Designing a nanobody against a TfoX C-terminal domain

The chemical problem at this site is one of mixed character. On this bacterial TfoX C-terminal domain-containing protein, hydrophobic side chains lie among acids, arginines and exposed backbone, across helices and an adjoining loop. A binder has to cover the nonpolar surface without stranding the polar groups beside it. All structures and binding outcomes here are computational estimates, and none has been measured.

Target sequence: MRDKSAHLGSCIEKETAMLNIGPTSRTWLAEVGIATVEDLRRAGVVTVWRMVKERQPKATLNLLWGLEGAATGRDWRAIDTARKAELKQAALRM

Starting nanobody: QVQLVESGGGVVQAGGSLRLSCAASGSGFIIVRWAWYRQAPGNVRRLVAAIFAEIPLSNYEDSVRGRFTISRDNAENTVSLQMNSLKPEDTAIYYCNVFLYDEVAERYRWSWGQGTQVTVSS

Co-folded model of the target and the binder:
């Protein structure tokens, strides 16, 4: 209940929260063993996206943008076109 | 092709320990991530623990954290799951799982073992 009881620095929210990543996508990430932003950074955004995509056909490139935003601490809408093209190419070269 | 062979399952009393092993054999693949999943009667298959092959990253289901330890041996292409302080609710079929790059098909994919039964009696 963030709006009713918003608390600065909730450790539980920080441990499970990922910028740009909604609850469904977080469930998908947990199912492949990615729980935190640091896990995501270490495993690599494209690798994580591939793990999810090969398990969840509904995953799209929007998730890839969300993962990049989470890993770099940016809103996914702030990721420039050249970076998105690089990520897309890496993801689809498989 | 990859073949995954699990071993180490069996029957044990509550409080006991078991060690599961899984060996990946064959050629033409690069393992990215090992995992153990389990499926209890009447339930869906769920992640128990995962470990990446080339980075120091592992994760565990909350109910096994502190009791189970996943480890890998890249030279032998094996993953193990040490299961201590076993409880009846740990009873399940345990599956070895990998995420790999298939060098022949030139794509990433999941692969599964056949499963090994673990039964914990009270």
């Amino acid at each position: 209940m963030r709006d009713k009881s918003a608390h600065l620095g909730s450790c539980i929210e920080k441990e499970t929260a990922m910028l740009n990543i909604g609850p469904t996508s977080r469930t998908w990430l947990a199912e492949v063993g990615i729980a935190t932003v640091e896990d995501l950074r270490r495993a690599g955004v494209v690798t994580v996206w591939r793990m999810v995509k090969e398990r969840q056909p509904k995953a799209t490139l929007n998730l890839l943008w969300g993962l990049e935003g989470a890993a770099t601490g940016r809103d996914w809408r702030a990721i420039d076109t050249a970076r998105k093209a690089e990520l897309k190419q890496a993801a689809l070269r498989m | 092709q990859v073949q995954l062979v699990e071993s180490g399952g069996g029957v044990v009393q509550a409080g006991g320990s078991l060690r599961l092993s899984c060996a990946a054999s064959g050629s033409g693949f690069i393992i990215v991530r090992w995992a153990w999943y389990r499926q209890a009667p009447g339930n869906v298959r769920r992640l128990v623990a995962a470990i990446f092959a080339e980075i120091p990253l592992s994760n565990y289901e909350d109910s096994v954290r502190g009791r189970f330890t996943i480890s890998r041996d890249n030279a032998e292409n094996t993953v193990s799951l040490q299961m201590n302080s076993l409880k009846p609710e740990d009873t399940a079929i345990y599956y070895c799982n990998v995420f790999l790059y298939d060098e022949v098909a030139e794509r990433y994919r999941w692969s599964w073992g056949q499963g090994t039964q673990v039964t914990v009696s009270s």

Numbering is sequential along each chain and follows no antibody scheme. In the starting model, the binder's CDR1 residue R33 and framework residue Y37 hydrogen-bond to the target backbone at V32 and E31. CDR2 covers the target's G33, I34, D39, R42 and A43, with the binder's F52 also reaching M51. CDR3 lies along the target helix bearing R50, M51, E54 and R55. Each variant is compared with the baseline, meaning the best design so far.

1. Y108D, in CDR3, brings a predicted gain of affinity. The tyrosine packs against the target's R50 and M94. The aspartate gives up M94 but keeps R50 and forms salt bridges with both R50 and R93, so a carboxylate seems to suit these arginines better than a ring does. Elsewhere, the binder's Y101 comes to rest on R93, while its I55 draws away from R42. This variant becomes the baseline.

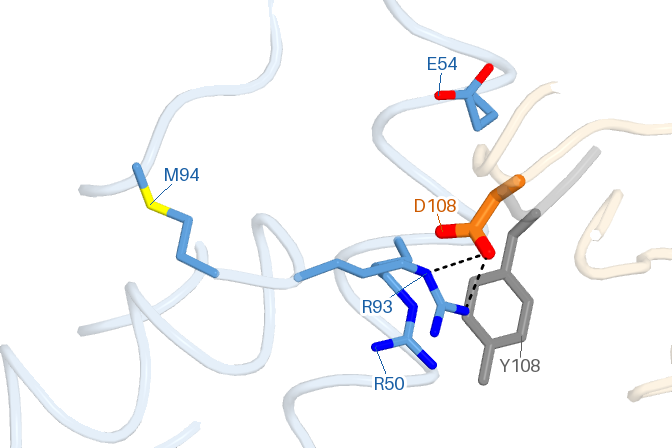
Y108D beside the target's R50, E54, R93 and M94, with the old side chain in gray, the new one in orange and target residues in blue. Only one of the repeated predictions is pictured each time, with dashes for its possible hydrogen bonds; only those that persist from model to model count as bonds in the text.

2. With L57I, in CDR2, predicted affinity sinks below the baseline. Both isomers lie against the target's D39, R42 and A43, so the contacts do not explain the loss. Branching next to the backbone may simply fit less comfortably here. Leucine stays.

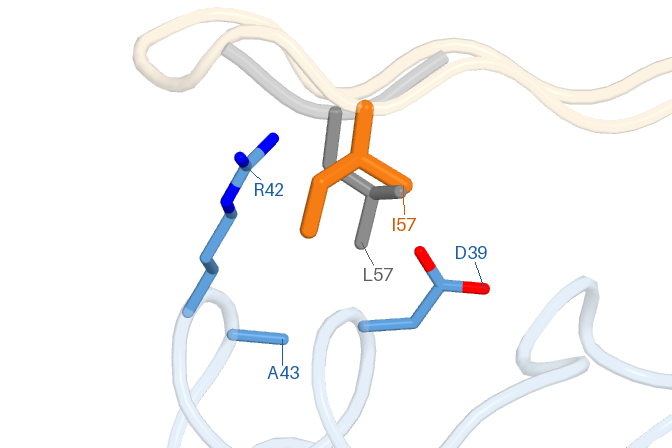
L57I with the target's D39, R42 and A43.

3. The binder with F99H, in CDR3, is expected to bind far less avidly than the baseline. The phenylalanine rests on the target's M51 and against R50 and E54, whose side chains have nonpolar stems. Histidine is smaller and more polar, and may cover that surface poorly, but the variant cannot be placed reliably enough to read its contacts.

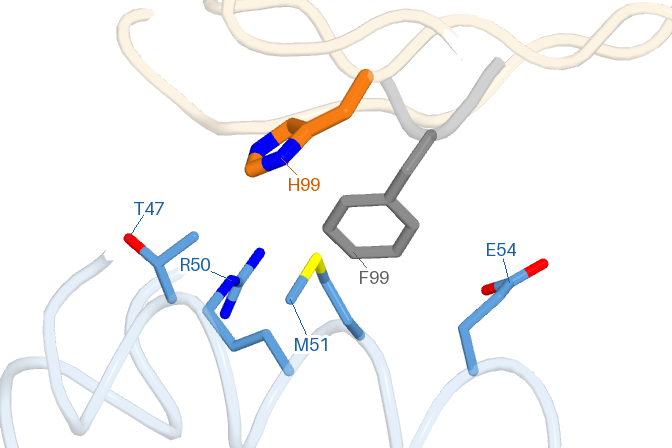
F99H with the target's T47, R50, M51 and E54.

4. The sequence containing F99R is predicted to bind much more loosely. One could imagine arginine pairing with the target's E54, but it would also bring positive charge near R50 and take the ring off M51. No trustworthy binding mode emerges, so those costs remain an inference.

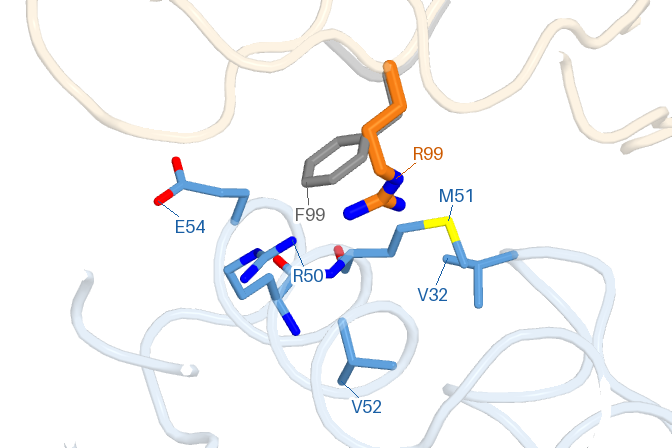
F99R laid onto the earlier design's pose, with the target's V32, R50, M51, V52 and E54.

5. For R33E, in CDR1, the calculation puts binding far below the baseline. The arginine hydrogen-bonds to the backbone of the target's V32 and leans on M51. With glutamate the nanobody docks differently, and E33 packs against the target's P23 and T24, hydrogen-bonding to both backbone and side chain of T24. A carboxylate cannot donate to a backbone carbonyl as arginine can, which may be why the original arrangement is lost.

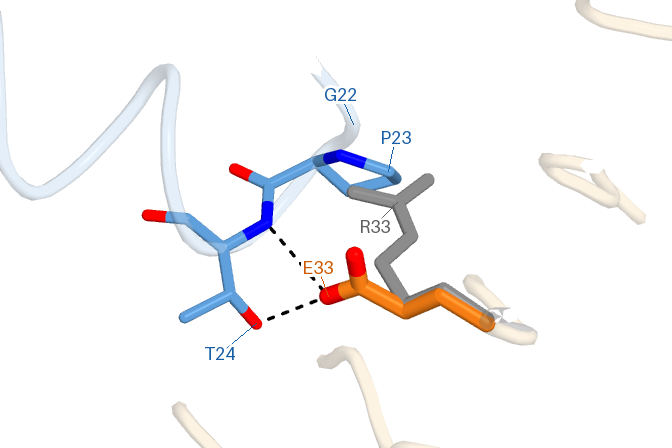
R33E with the old binder laid onto the new pose, beside the target's G22, P23 and T24.

6. As far as predicted binding goes, L57N is detrimental. Asparagine gains a hydrogen bond to the target's R42 and still packs against it, but leaves D39 and A43, which leucine covers. The binder's nearby N59 also loses its hydrogen bond to D39. Together with the isoleucine result, this suggests that both the shape and the hydrophobicity of leucine matter.

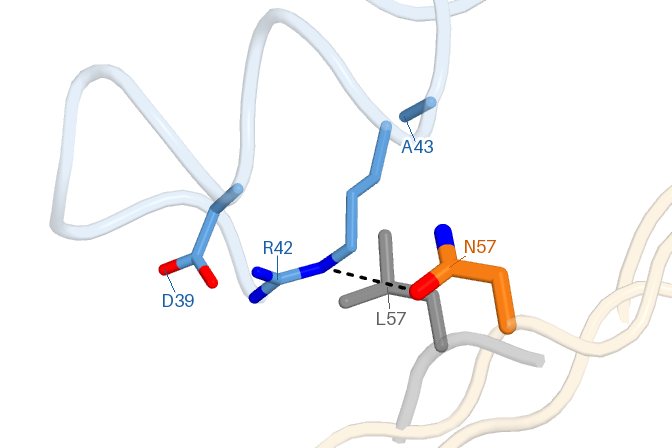
L57N with the target's D39, R42 and A43.

7. For I55V, in CDR2, the predicted outcome is a gain of affinity. Isoleucine only grazes the target's R42 and A43, valine grazes R42 alone, and the binder's L57 stops packing on R42. Nothing in these contacts accounts for the improvement, though a smaller side chain might let the loop settle more easily. V55 joins D108 in the baseline.

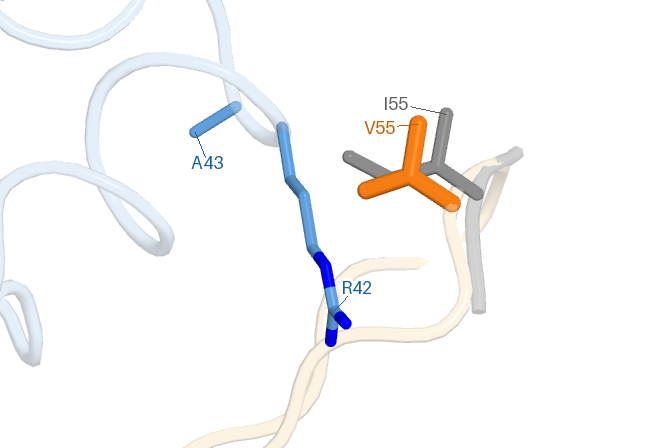
I55V with the target's R42 and A43.

8. With P56Y, in CDR2, affinity is computed to stay about level with the baseline. Proline hydrogen-bonds through its backbone to the target's R42, whereas tyrosine merely brushes that residue. Apparently neither losing the bond nor adding a ring matters much, and proline is retained.

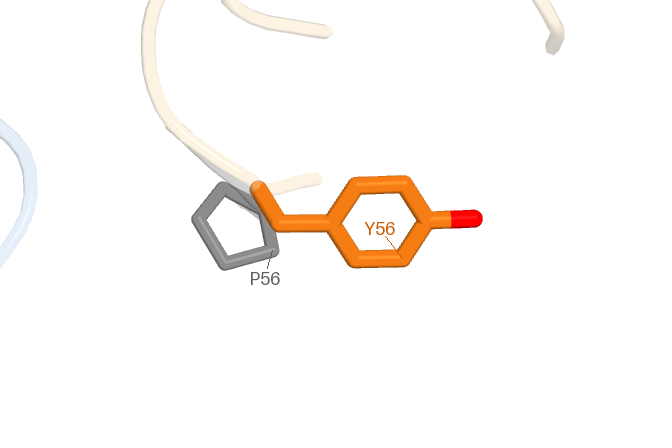
P56Y, with no target residue close enough to be drawn.

9. The binder with F99I is predicted to hold the target far less avidly. Isoleucine is hydrophobic, but lacks the flat face that phenylalanine lays across the target's R50, M51 and E54. The modelled complex is too uncertain to interpret, although the result suggests that hydrophobicity alone is not enough.

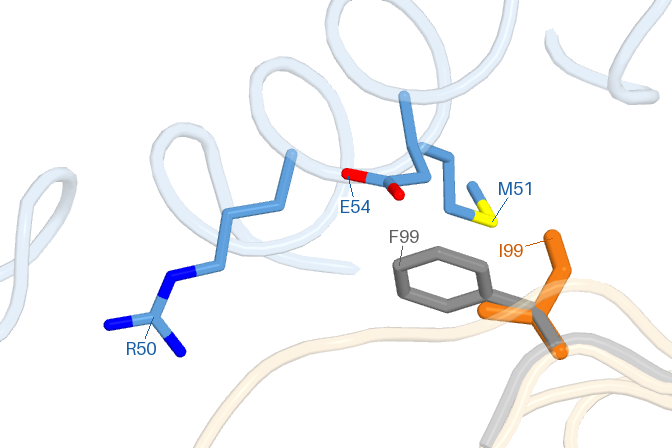
F99I laid onto the earlier design's pose, with the target's R50, M51 and E54.

10. The sequence containing F99Y is expected to bind much more loosely. Tyrosine meets the target's R50, M51 and E54 just as phenylalanine does, and the binder's L57 slips off A43. That modest change hardly explains so large a penalty. Perhaps the hydroxyl is crowded, or buried without a partner.

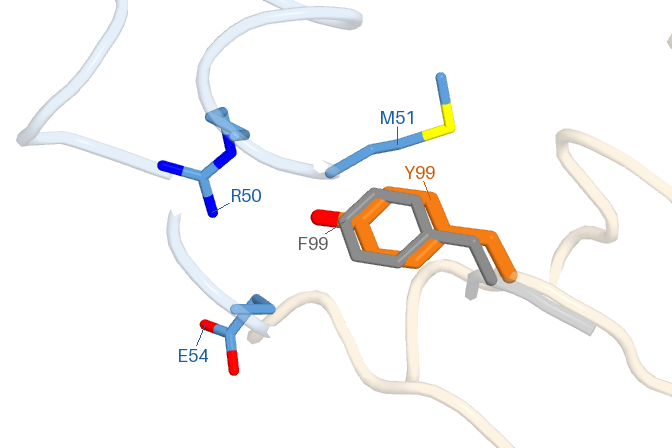
F99Y with the target's R50, M51 and E54.

11. N59F, in CDR2, falls below the baseline in predicted binding. Asparagine hydrogen-bonds to the target's D39 and to the backbone of G33, while phenylalanine can only rest against G33. The binder's L47 picks up V32 and its L57 regains R42, but its F52 leaves I34. The new packing apparently fails to repay the lost interactions, so asparagine stays.

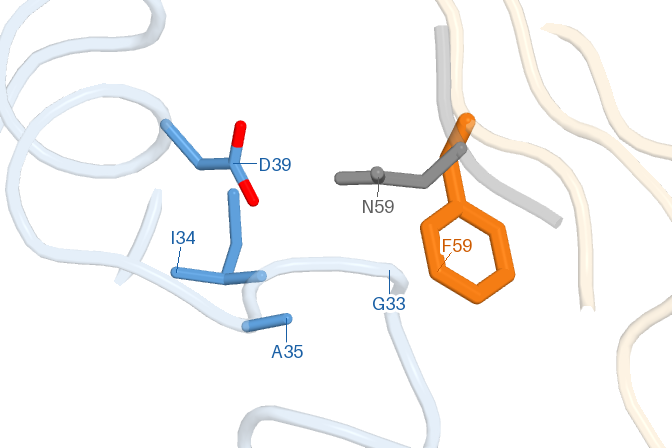
N59F with the target's G33, I34, A35 and D39.

12. In terms of modelled binding, P56E is roughly neutral. Glutamate keeps the backbone hydrogen bond to the target's R42 but makes no salt bridge with it. An acid near an arginine seems to offer little unless the charged groups actually meet. The baseline is unchanged.

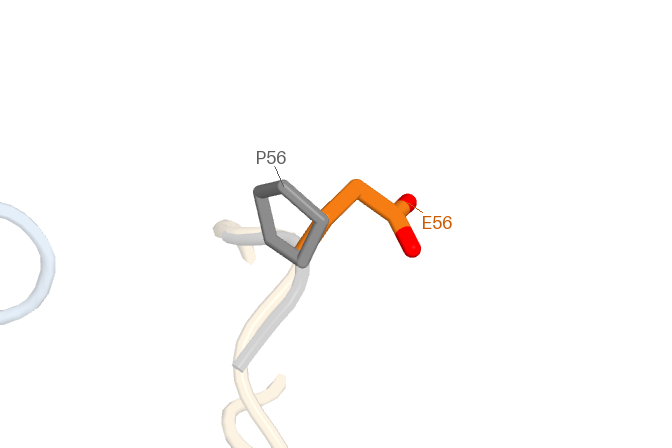
P56E, with no target residue near enough to appear.

13. D108Y brings a predicted loss of affinity. Restoring the original tyrosine, now alongside V55, trades the salt bridges with the target's R50 and R93 for packing on R50 and M94. The binder's Y101 also lets go of R93. This mirrors the first variant and supports the case for aspartate, which remains in place.

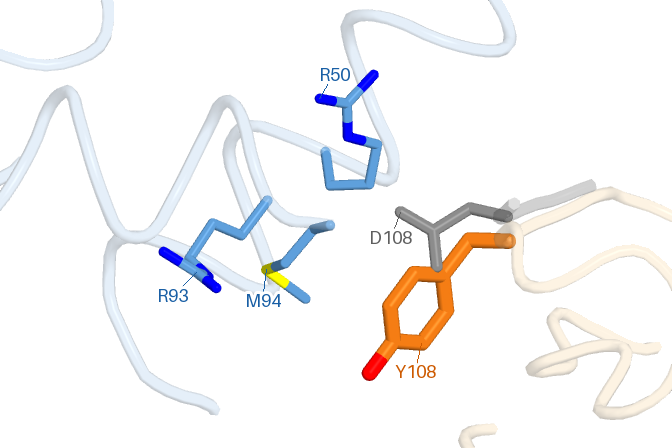
D108Y with the target's R50, R93 and M94.

14. With P56W, predicted affinity stays close to the baseline. The backbone hydrogen bond to the target's R42 persists, and the indole finds nothing to pack against. Since tyrosine and glutamate are equally uneventful, this side chain probably points away from the interface. Proline is kept.

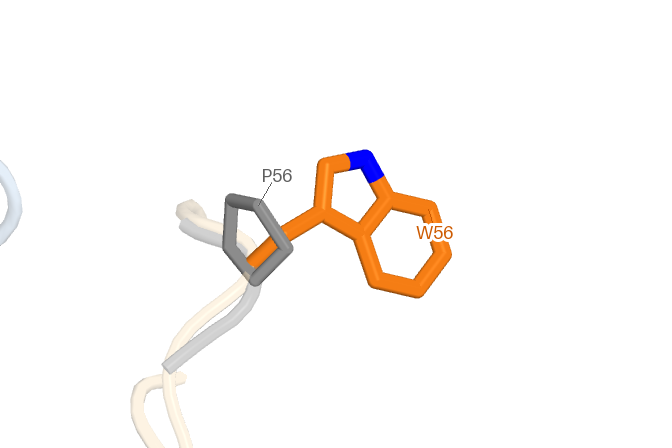
P56W, with no target residue within drawing distance.

15. The binder with F99L is expected to bind far less avidly than the baseline. Leucine might seem a fair substitute on the target's R50, M51 and E54, yet it yields no dependable docking. With polar, charged, aliphatic and hydroxylated replacements all faring badly, this patch appears to require the particular shape and nonpolar edge of a phenyl ring.

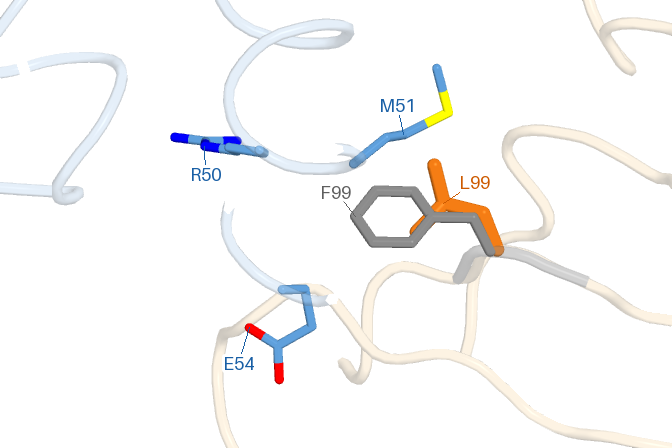
F99L laid onto the earlier design's pose, with the target's R50, M51 and E54.

16. The sequence containing W110Y, in CDR3, is predicted to bind more tightly. Like tryptophan, tyrosine hydrogen-bonds to the backbone of the target's M51 and packs against M51, E54 and R55, though it no longer touches V32. No added contact explains the gain. The smaller ring may fit better or present its donor at a better angle. This substitution is carried forward.

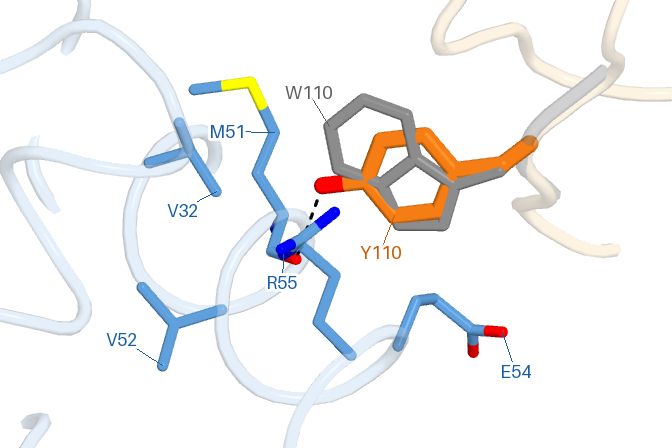
W110Y with the target's V32, M51, V52, E54 and R55.

The best design overall combines I55V, Y108D and W110Y. Its modelled interface is a confident one, and it is predicted to bind far better than the starting nanobody.

Final nanobody: QVQLVESGGGVVQAGGSLRLSCAASGSGFIIVRWAWYRQAPGNVRRLVAAIFAEVPLSNYEDSVRGRFTISRDNAENTVSLQMNSLKPEDTAIYYCNVFLYDEVAERDRYSWGQGTQVTVSS

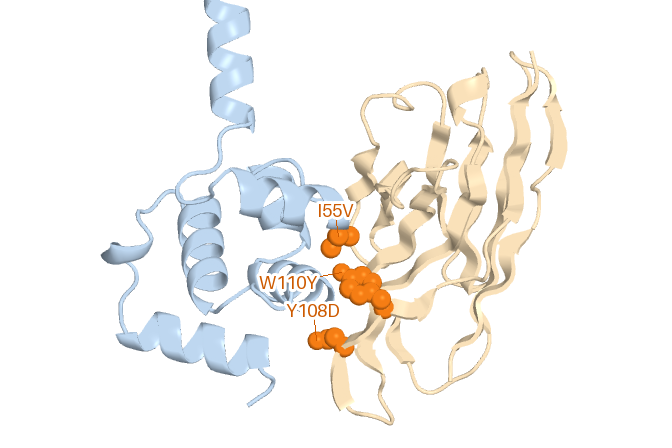
The final complex, with the target in pale blue, the binder in pale orange and the side chains that differ from the start as orange spheres.

The predictions favor a binder that gathers aromatic rings around the target's M51 and satisfies the polar groups nearby. Phenylalanine is strongly preferred at binder position 99, and tyrosine is preferred to tryptophan at 110. Aspartate at 108 pairs with the target's R50 and R93, with the binder's Y101 alongside. The binder's R33 and N59 supply hydrogen bonds to the target's V32 and G33 backbone and to D39. Its Y37 and F52 also contribute contacts, though neither is varied here.

Near the target's R42 and A43, the models favor leucine at binder position 57 and valine at 55, while 56 tolerates very different side chains for no gain. The changes to avoid are replacing F99, even conservatively, reversing the charge at 33, putting isoleucine or asparagine at 57, and trading the polar interactions at 59 or 108 for aromatic bulk.